The target was a stress responsive A/B barrel domain from Actinomycetes, possibly one domain of a longer protein. The binder was a nanobody of 122 residues, numbered sequentially along the chain shown, not by an antibody scheme. Every structure and every verdict on binding here was computed; none has been tested at the bench.

The target's sequence: MHHHVIVFRWKPEADPEAIRKLADGLRDLAASLPGVVSYACGTDLGMRTGNDDFGISAVFESADALQTYLDHPTHRGLVSTYASLLLADKHGLQFAEENS

The site combined a helical stretch (R76, G77, V79, S80, T81, Y82, S84), the leucines L85 to L87 just after it, an acidic patch around E13, D15 and E17, and the strand lysine K90. It therefore offered greasy surface, small hydroxyls and charges of both signs.

The nanobody at the outset: QVQLQESGGGSVQPGGSLTLSCAASGYTSSILVMGWFRQAPGKENEGVAAIDVDDGLTTYADSVKGRFTISRDNAKDTVYLRMNSLKPEDTAIYYCASIRRDGENLVEYDYWGQGTQVTVSS

Backbone model:
Amino acid sequence: MHHHVIVFRWKPEADPEAIRKLADGLRDLAASLPGVVSYACGTDLGMRTGNDDFGISAVFESADALQTYLDHPTHRGLVSTYASLLLADKHGLQFAEENS
Amino acid sequence: QVQLQESGGGSVQPGGSLTLSCAASGYTSSILVMGWFRQAPGKENEGVAAIDVDDGLTTYADSVKGRFTISRDNAKDTVYLRMNSLKPEDTAIYYCASIRRDGENLVEYDYWGQGTQVTVSS
Repeated sequence: MHHHVIVFRWKPEADPEAIRKLADGLRDLAASLPGVVSYACGTDLGMRTGNDDFGISAVFESADALQTYLDHPTHRGLVSTYASLLLADKHGLQFAEENS
Repeated sequence: QVQLQESGGGSVQPGGSLTLSCAASGYTSSILVMGWFRQAPGKENEGVAAIDVDDGLTTYADSVKGRFTISRDNAKDTVYLRMNSLKPEDTAIYYCASIRRDGENLVEYDYWGQGTQVTVSS
């Protein structure tokens, strides 16, 4: 199992409609691809001061499935078009489960 | 190894219109997204609009939605920013920028133009 974890912090003036379109586009893409075990993304719940604003938490069957998603033209276009204007900060990582 | 050159800046009265152009040259087949940013005196750089060069997907900052339009010509190496209903708050240096399609960071603009001044004054 290969995990993909991303956190975003938006600029104060970020367009909420662009955020929604990014999230919808990513969910739709993930639903269309083989090798996606789970895909979740969304706005922070506001339960803690200092949290970031948006998260992606996804699980892929293999490194090949994860790389296919990352390199997919739709993924690259969605992220580069929407997120590149909206972000104040981004952090992320991908890791493999030790027992996969 | 992409060069970006802005043009079309100038001075206009409130309510006026301007169209900015950004011509790309060099390794332009590597471009995934082109965008416009602006920086007003004493303010941080602000994203204005972006366009995907393959499918034409566009997005805008909330502050310019409905007033500004980003577009790309059929040659794919030039993008435009049509700015209508200009306000004094739109006064800034406007920068063209691009994202590489083969880069690892999808949200960092790799190449930047030198900027063009837009001044909206009463």

Each round placed several mutations together into the parent sequence, meaning the best design so far.

Round 1. L57->Y, T58->V, G103->S, N105->L: a much worse binder, by prediction. In the parent sequence, L57 in CDR2 lay against the target's T81 and Y82, with T58 grazing the same pair. In CDR3, the backbone of G103 hydrogen-bonded to R76, and N105 just reached K90. The variant could not be placed reliably, so its new contacts are unknown. One possible factor is N105->L, which put a greasy side chain near a charged lysine. The parent sequence stayed.

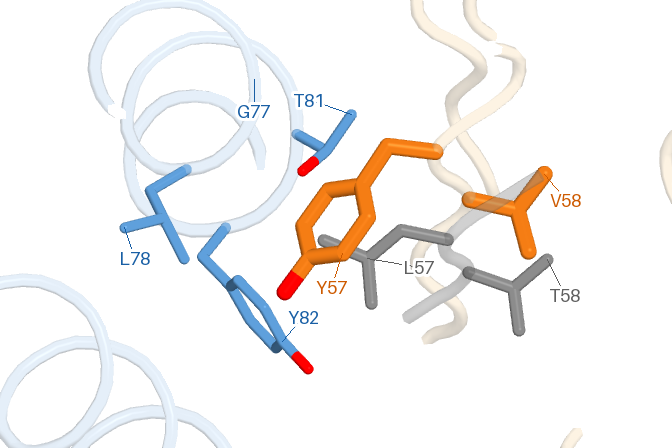
Close-up of L57->Y and T58->V, with the old side chains in gray, the new ones in orange and target residues G77, L78, T81 and Y82 in blue. The close-ups each come from a single predicted structure, whose polar contacts are dashed; some don't hold up in repeat predictions, and the text doesn't count them.

Round 2. Binding of the binder after L32->M, G103->H, V107->S and Y109->F was predicted to be worse than that of the parent sequence. M32 in CDR1 still lay against R76, and H103 kept the backbone hydrogen bond to R76. At the far end of CDR3, V107 had covered A83, S84 and L87, whereas S107 only skimmed A83 and S84. F109 kept its contact with S84 but lost the tyrosine's hydrogen bond to it. The likeliest reason is that a small polar serine covered less of the greasy surface than valine had. The parent sequence was kept.

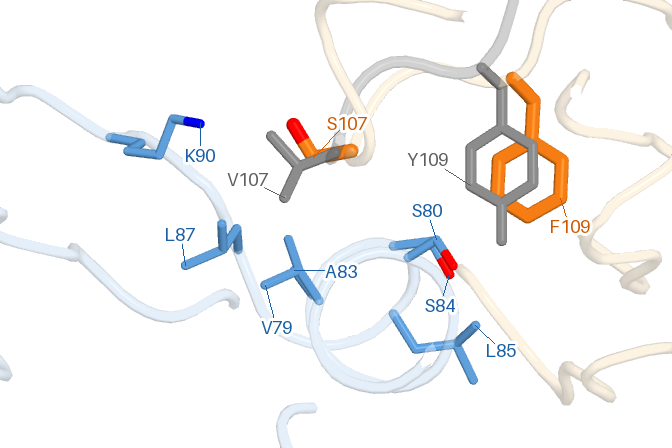
Close-up of V107->S and Y109->F, with target residues V79, S80, A83, S84, L85, L87 and K90.

Round 3. Introduced into the parent sequence, L32->F, L57->E, T58->D and Y109->M were predicted to produce a large loss in binding. L32 had rested on R76, L57 on T81 and Y82, and Y109 on S84 with a hydrogen bond. No trustworthy placement came back, so the loss can't be traced to particular contacts. Two new acids in CDR2, where a leucine had lain against Y82, may have been part of it. The parent sequence remained unchanged.

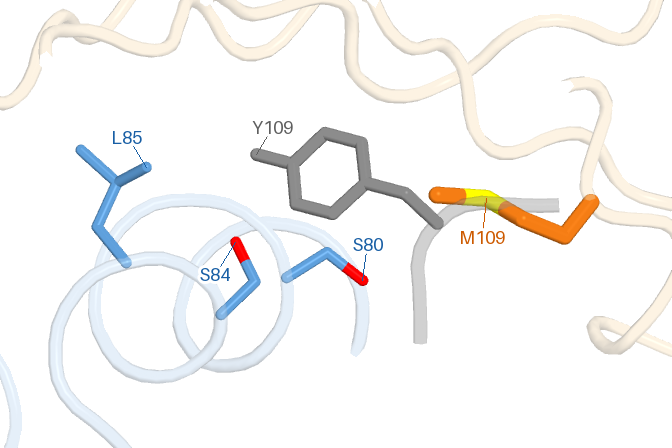
Close-up of Y109->M, the variant laid onto the earlier design's pose, with target residues S80, S84 and L85.

Round 4. D52->N, L57->P, E104->P, V107->T: a better binder, by prediction. N52 in CDR2 gained a hydrogen bond to T81 and lay against it, where D52 had only brushed G77 and T81. P57 touched T81 and Y82 more lightly than L57 had. Position 104 in CDR3 had no steady contact before or after. T107 gave up A83 and S84, kept L87 and reached K90. Perhaps the polar side chains at 52 and 107 suited this mixed surface, though the four changes can't be separated. All four were carried forward.

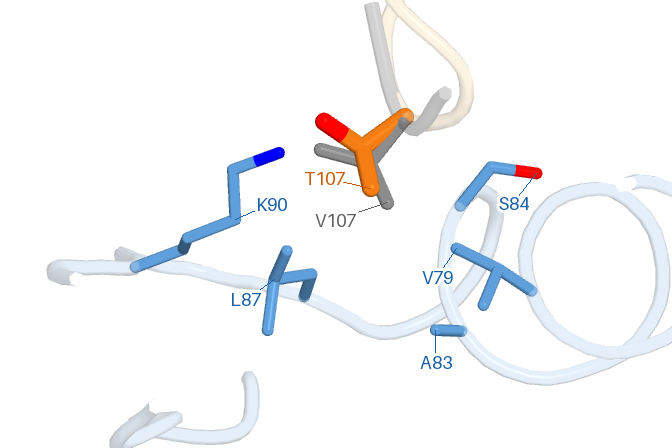
Close-up of V107->T, with target residues V79, A83, S84, L87 and K90.

Round 5. Binding of the binder after I99->Y and Y109->E was predicted to be far worse than that of the parent sequence. Both residues are in CDR3, where I99 had lain against S80 and Y109 against S84. The modelled pose was too uncertain to read. A plausible reason is that tyrosine is much bulkier than isoleucine, while glutamate swapped an aromatic ring for a charge. Neither mutation was kept.

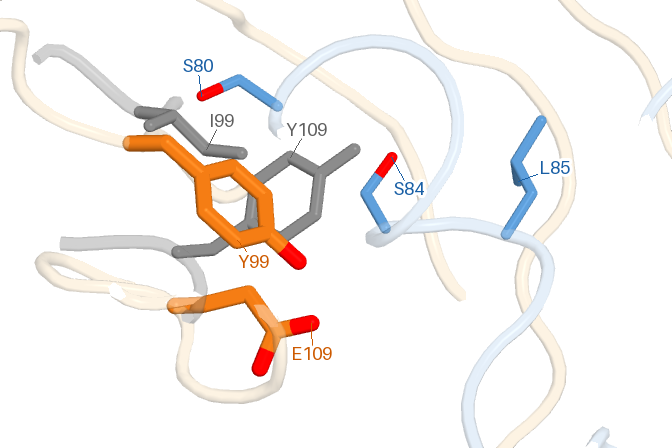
Close-up of I99->Y and Y109->E, with target residues S80, S84 and L85.

Round 6. Introduced into the parent sequence, V33->I and T59->P were predicted to produce a loss in binding. Locally, contact grew: I33 in CDR1 reached T81 as well as S80, and P59 in CDR2 added T81 to Y82 and L85. Elsewhere, F37 came away from L85, N45 lost its backbone hydrogen bond to K11, and N52 lost its hydrogen bond to T81. The extra local packing probably did not repay those losses. The parent sequence stood.

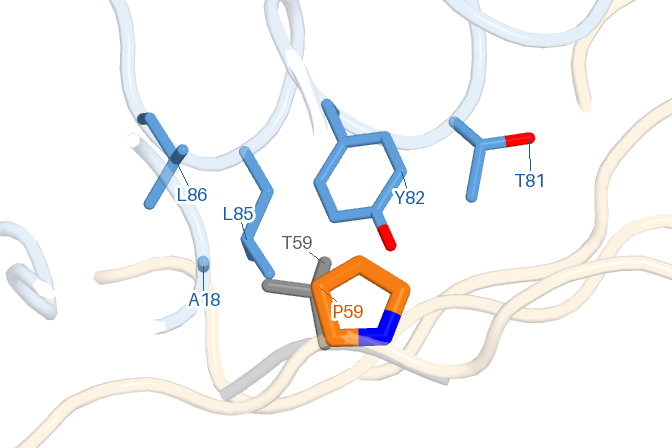
Close-up of T59->P, with target residues A18, T81, Y82, L85 and L86.

Round 7. D102->T, N105->D: a better binder, by prediction. Both positions are in CDR3. T102 grazed R76 much as D102 had, but D105 formed a salt bridge with K90, which N105 had only just touched. L32 also settled against R76, while G47 lost a backbone hydrogen bond to E13. The opposite charges of D105 and K90 offer the simplest explanation, although D102->T came along with it. Both mutations joined the parent sequence.

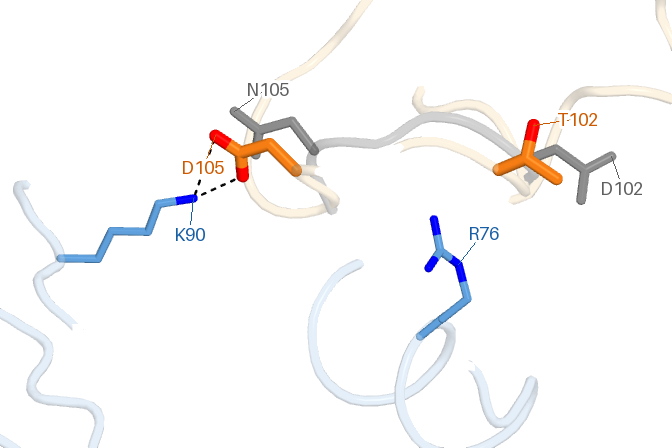
Close-up of N105->D and D102->T, with target residues R76 and K90.

Round 8. Binding of the binder after A50->D, R101->H, T102->W and T107->S was predicted to be far worse than that of the parent sequence. A50 in CDR2 had lain against L85, the backbone of R101 had hydrogen-bonded to R76, and T107 had contacted L87 and K90. The variant had no dependable pose. A50->D is one suspect, since it set a charge where a small greasy residue had met a leucine. The parent sequence was retained.

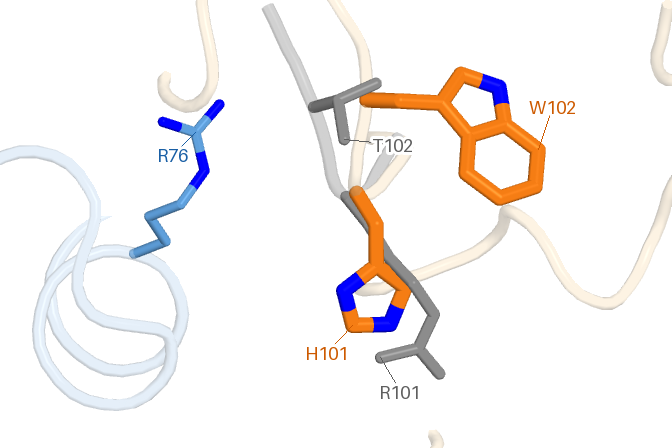
Close-up of T102->W and R101->H, the variant laid onto the earlier design's pose, with target residue R76.

Round 9. Introduced into the parent sequence, V33->H and T107->S were predicted to produce a large loss in binding. H33 gained hydrogen bonds to S80 and T81, and S107 kept its hydrogen bond to K90 but lost L87. Meanwhile L32 left R76, and N52 lost all its contact with T81. The new polar contacts perhaps came at the expense of older ones nearby. The parent sequence did not change.

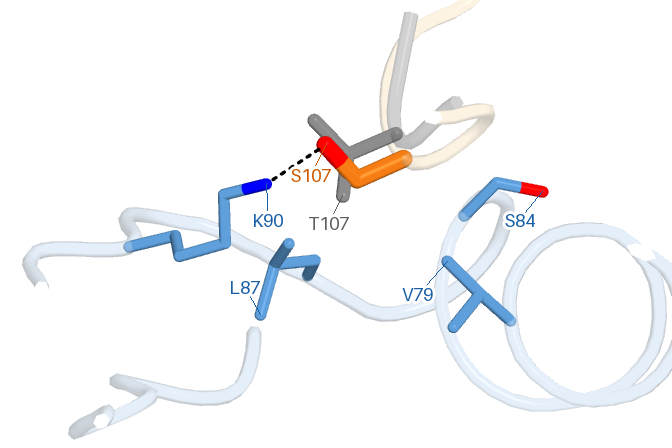
Close-up of T107->S, with target residues V79, S84, L87 and K90.

Round 10. L32->D, T107->S: a much worse binder, by prediction. D32 exchanged the leucine's contact with R76 for a hydrogen bond to S80, and S107 again lost L87 while holding K90. The backbone hydrogen bonds from G103 to R76 and from L106 to S84 disappeared, as did the salt bridge between K65 and E17. Those losses fit the result better than anything at position 32 itself. The parent sequence held.

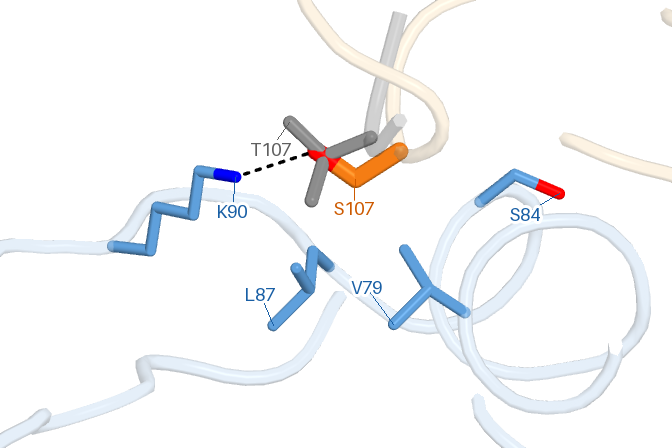
Close-up of T107->S beside the mutation L32->D, with target residues V79, S84, L87 and K90.

Round 11. Binding of the binder after L32->N, D55->S, R100->D and G103->A was predicted to be better than that of the parent sequence. N32 hydrogen-bonded to S80 in place of the leucine's contact with R76. Positions 55 in CDR2 and 100 in CDR3 had no steady contact before or after, and A103 kept the backbone hydrogen bond to R76. The backbones of P104 and G47 gained hydrogen bonds to R76 and E13, while T107 let go of L87. An uncharged polar side chain probably suited the serine, but the gain belongs to the set. All four were adopted.

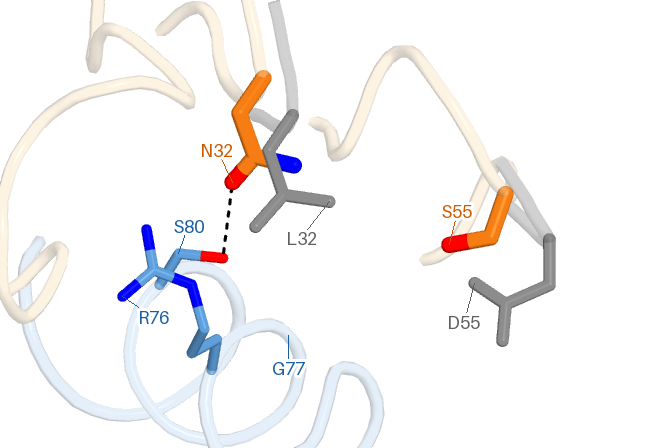
Close-up of L32->N and D55->S, with target residues R76, G77 and S80.

Round 12. Introduced into the parent sequence, N32->F and P104->D were predicted to produce a loss in binding. F32 spread over R76, G77 and S80 but gave up the hydrogen bond to S80. D104 lost the backbone hydrogen bond to R76, and so did A103. T107 picked up V79 and L87, yet its backbone and that of L106 both released S84. The added greasy contact likely failed to offset so many lost hydrogen bonds. The parent sequence carried on.

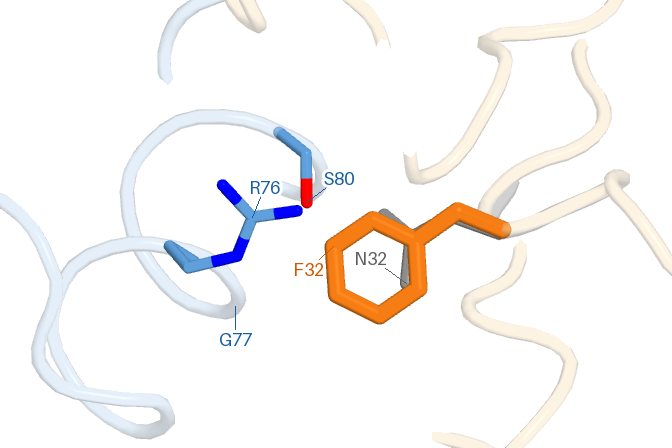
Close-up of N32->F, with target residues R76, G77 and S80.

Round 13. N32->I, T107->V: a worse binder, by prediction. I32 only grazed S80, without the asparagine's hydrogen bond. V107 preserved both the backbone hydrogen bond to S84 and the contact with K90, while Y109 drew away from L85. The missing hydrogen bond at S80 is the clearest change, since isoleucine's side chain cannot form one. The parent sequence was left alone.

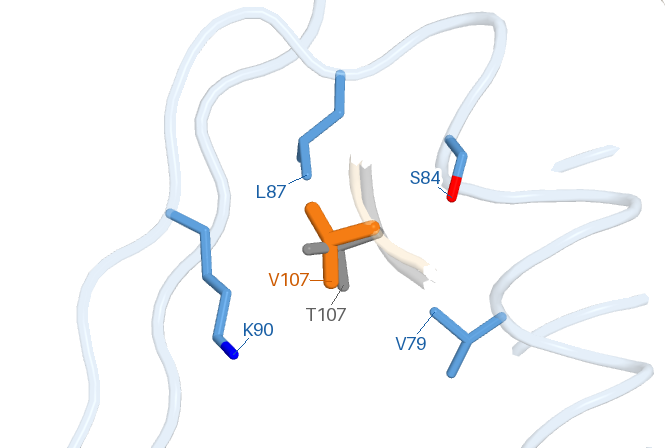
Close-up of T107->V, with target residues V79, S84, L87 and K90.

Round 14. Binding of the binder after P57->R, L106->V, T107->N and Y109->E was predicted to be far worse than that of the parent sequence. L106 had covered R76 and S80, with a backbone hydrogen bond to S84, and Y109 had rested on S84 and L85. With no reliable pose, the new contacts can't be described. Glutamate for tyrosine beside a leucine is a reasonable suspect, but not an isolated one. The parent sequence persisted.

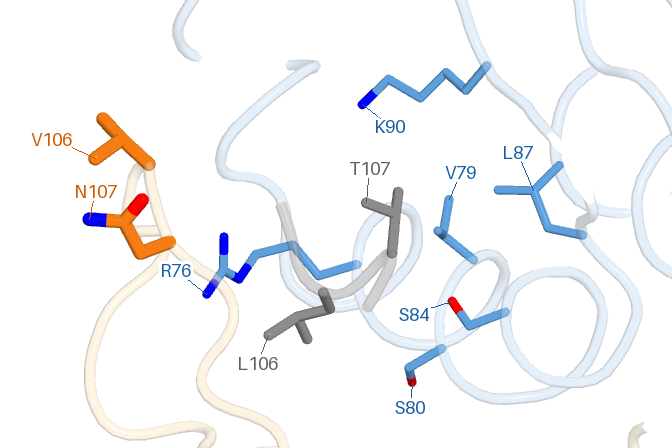
Close-up of L106->V and T107->N, the variant laid onto the earlier design's pose, with target residues R76, V79, S80, S84, L87 and K90.

Round 15. Introduced into the parent sequence, A50->G, T59->H, R101->I and D105->Q were predicted to produce a large loss in binding. A50 had touched L85, the side chain of T59 had hydrogen-bonded to the backbone of T81, and D105 had held its salt bridge with K90. The pose was again unreliable. Glutamine is uncharged, so it could not have kept that salt bridge, which may account for part of the loss. None of the four was kept.

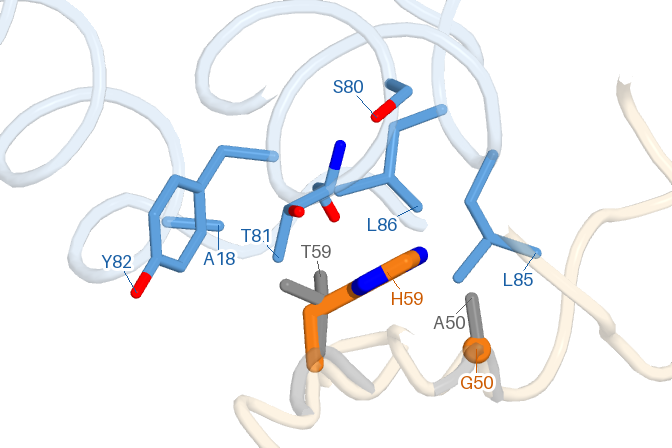
Close-up of T59->H and A50->G, the variant laid onto the earlier design's pose, with target residues A18, S80, T81, Y82, L85 and L86.

Round 16. P57->K, T59->M, T102->D, T107->S: a much worse binder, by prediction. M59 covered A18, Y82, L85 and L86 but lost the threonine's hydrogen bond to T81. K57 and D102 made only the light contacts of their predecessors, and S107 kept K90 alone. The backbone hydrogen bonds from A103 and P104 to R76, and from N45 to K11, were lost. Greasy coverage gained at 59 apparently could not make up for that. The parent sequence survived.

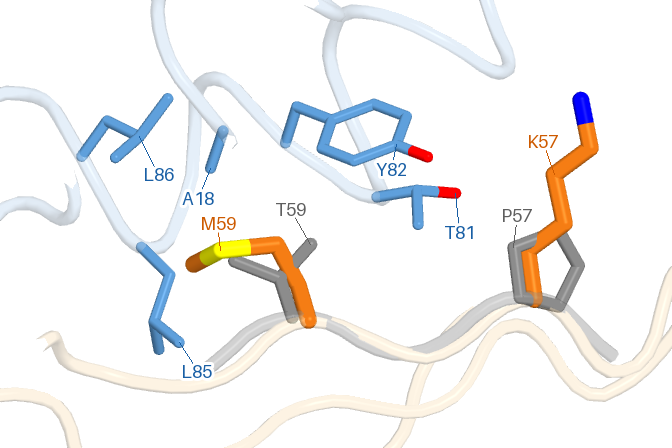
Close-up of T59->M and P57->K, with target residues A18, T81, Y82, L85 and L86.

Round 17. Binding of the binder after N32->A, M34->V, N52->L and P104->E was predicted to be far worse than that of the parent sequence. A32 touched nothing steadily, L52 only skimmed G77, S80 and T81, and E104 lost the backbone hydrogen bond to R76. M34, in CDR1, had no steady contact in either form. Alanine and leucine side chains cannot hydrogen-bond, which fits the loss of the links to S80 and T81. The parent sequence was kept once more.

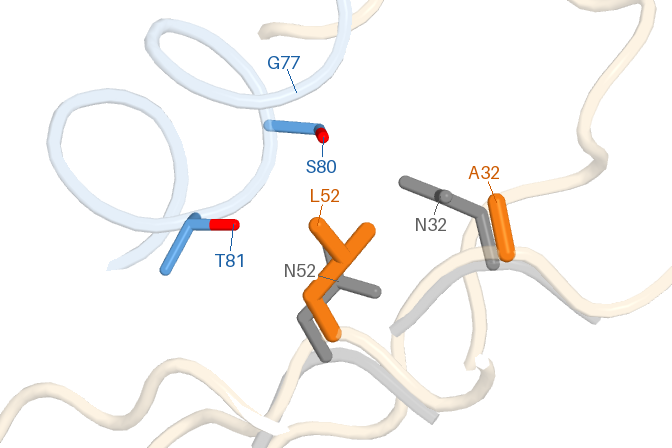
Close-up of N52->L and N32->A, with target residues G77, S80 and T81.

Round 18. Introduced into the parent sequence, P57->R, T59->L, I99->G and E108->D were predicted to produce a large loss in binding. T59 had hydrogen-bonded to the backbone of T81, I99 had lain against S80, and E108 had grazed S84. The variant's pose was not dependable. Glycine has no side chain to replace isoleucine's contact, a likely contributor among several. The parent sequence stayed in place.

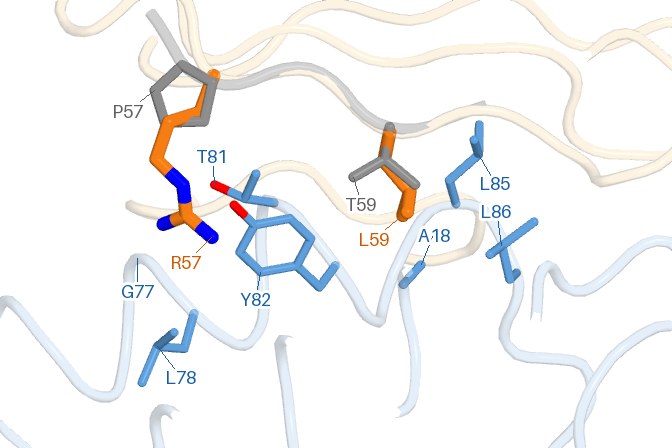
Close-up of T59->L and P57->R, the variant laid onto the earlier design's pose, with target residues A18, G77, L78, T81, Y82, L85 and L86.

Round 19. L106->S, E108->V: a worse binder, by prediction. S106 still met R76 but lost S80 and the backbone hydrogen bond to S84, and V108 made no steady contact. T107 gained V79, L87 and a hydrogen bond to K90, while P104 lost its backbone hydrogen bond to R76 and Y109 left L85. Serine is smaller and less greasy than leucine, which probably weakened the middle of CDR3. The parent sequence was not replaced.

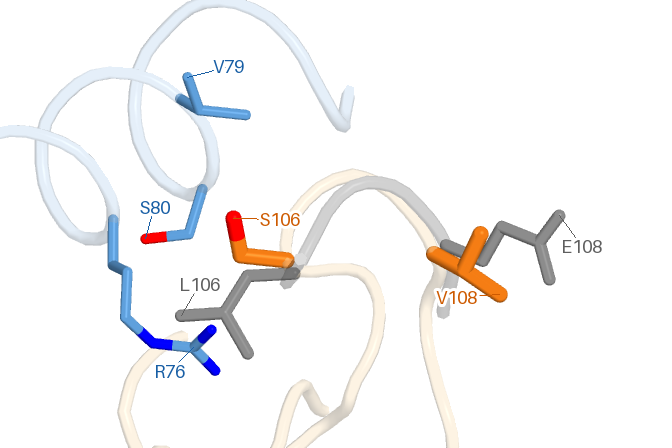
Close-up of L106->S and E108->V, with target residues R76, V79 and S80.

The best design overall was therefore the one from round 11, predicted to bind far better than the starting nanobody. It carried the mutations of rounds 4, 7 and 11.

The final sequence: QVQLQESGGGSVQPGGSLTLSCAASGYTSSINVMGWFRQAPGKENEGVAAINVDSGPTTYADSVKGRFTISRDNAKDTVYLRMNSLKPEDTAIYYCASIDRTAPDLTEYDYWGQGTQVTVSS

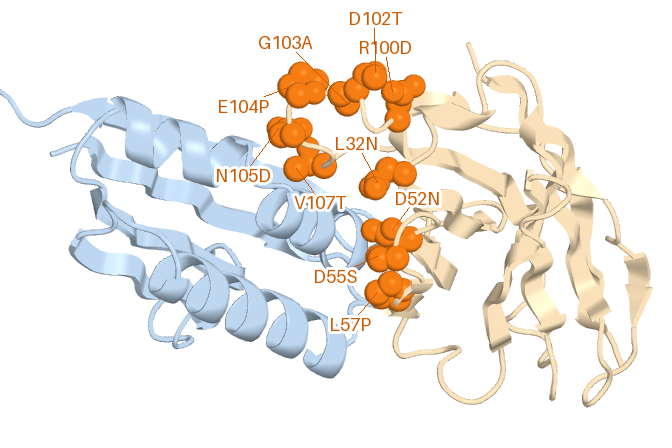
The whole final complex, with the target in pale blue, the binder in pale orange and the side chains that differ from the start shown as orange spheres.

Because mutations always came in groups, these lessons are what the predictions favor, not proven effects of single residues. Facing the helix, they favor uncharged polar side chains that hydrogen-bond: N32 to S80, N52 to T81, and T59 to the backbone of T81. At 32, greasy replacements and aspartate all sat in losing sets; at 59, so did proline, histidine, methionine and leucine. Small greasy residues suit V33 against S80 and A50 against L85, and I99 also belongs against S80.

In CDR3, the predictions favor an acid at 105 to pair with K90, leucine at 106, and threonine at 107, where serine, valine and asparagine appeared only in losing sets once threonine was in place. Y109 should stay aromatic and keep its hydroxyl, as phenylalanine, methionine and glutamate all came with losses. The backbones of R101, A103 and P104 hold R76, so that stretch needs a shape that preserves those hydrogen bonds; acids at 104 went with their loss. Proline at 57 fared better than the tyrosine, glutamate, lysine or arginine tried there. On the framework side, K65 answers the acidic D15 and E17, though it was never varied.

What to avoid, then, is buying greasy contact at the price of hydrogen bonds to R76, S80, T81 or S84, or placing a charge without an opposite partner on the target.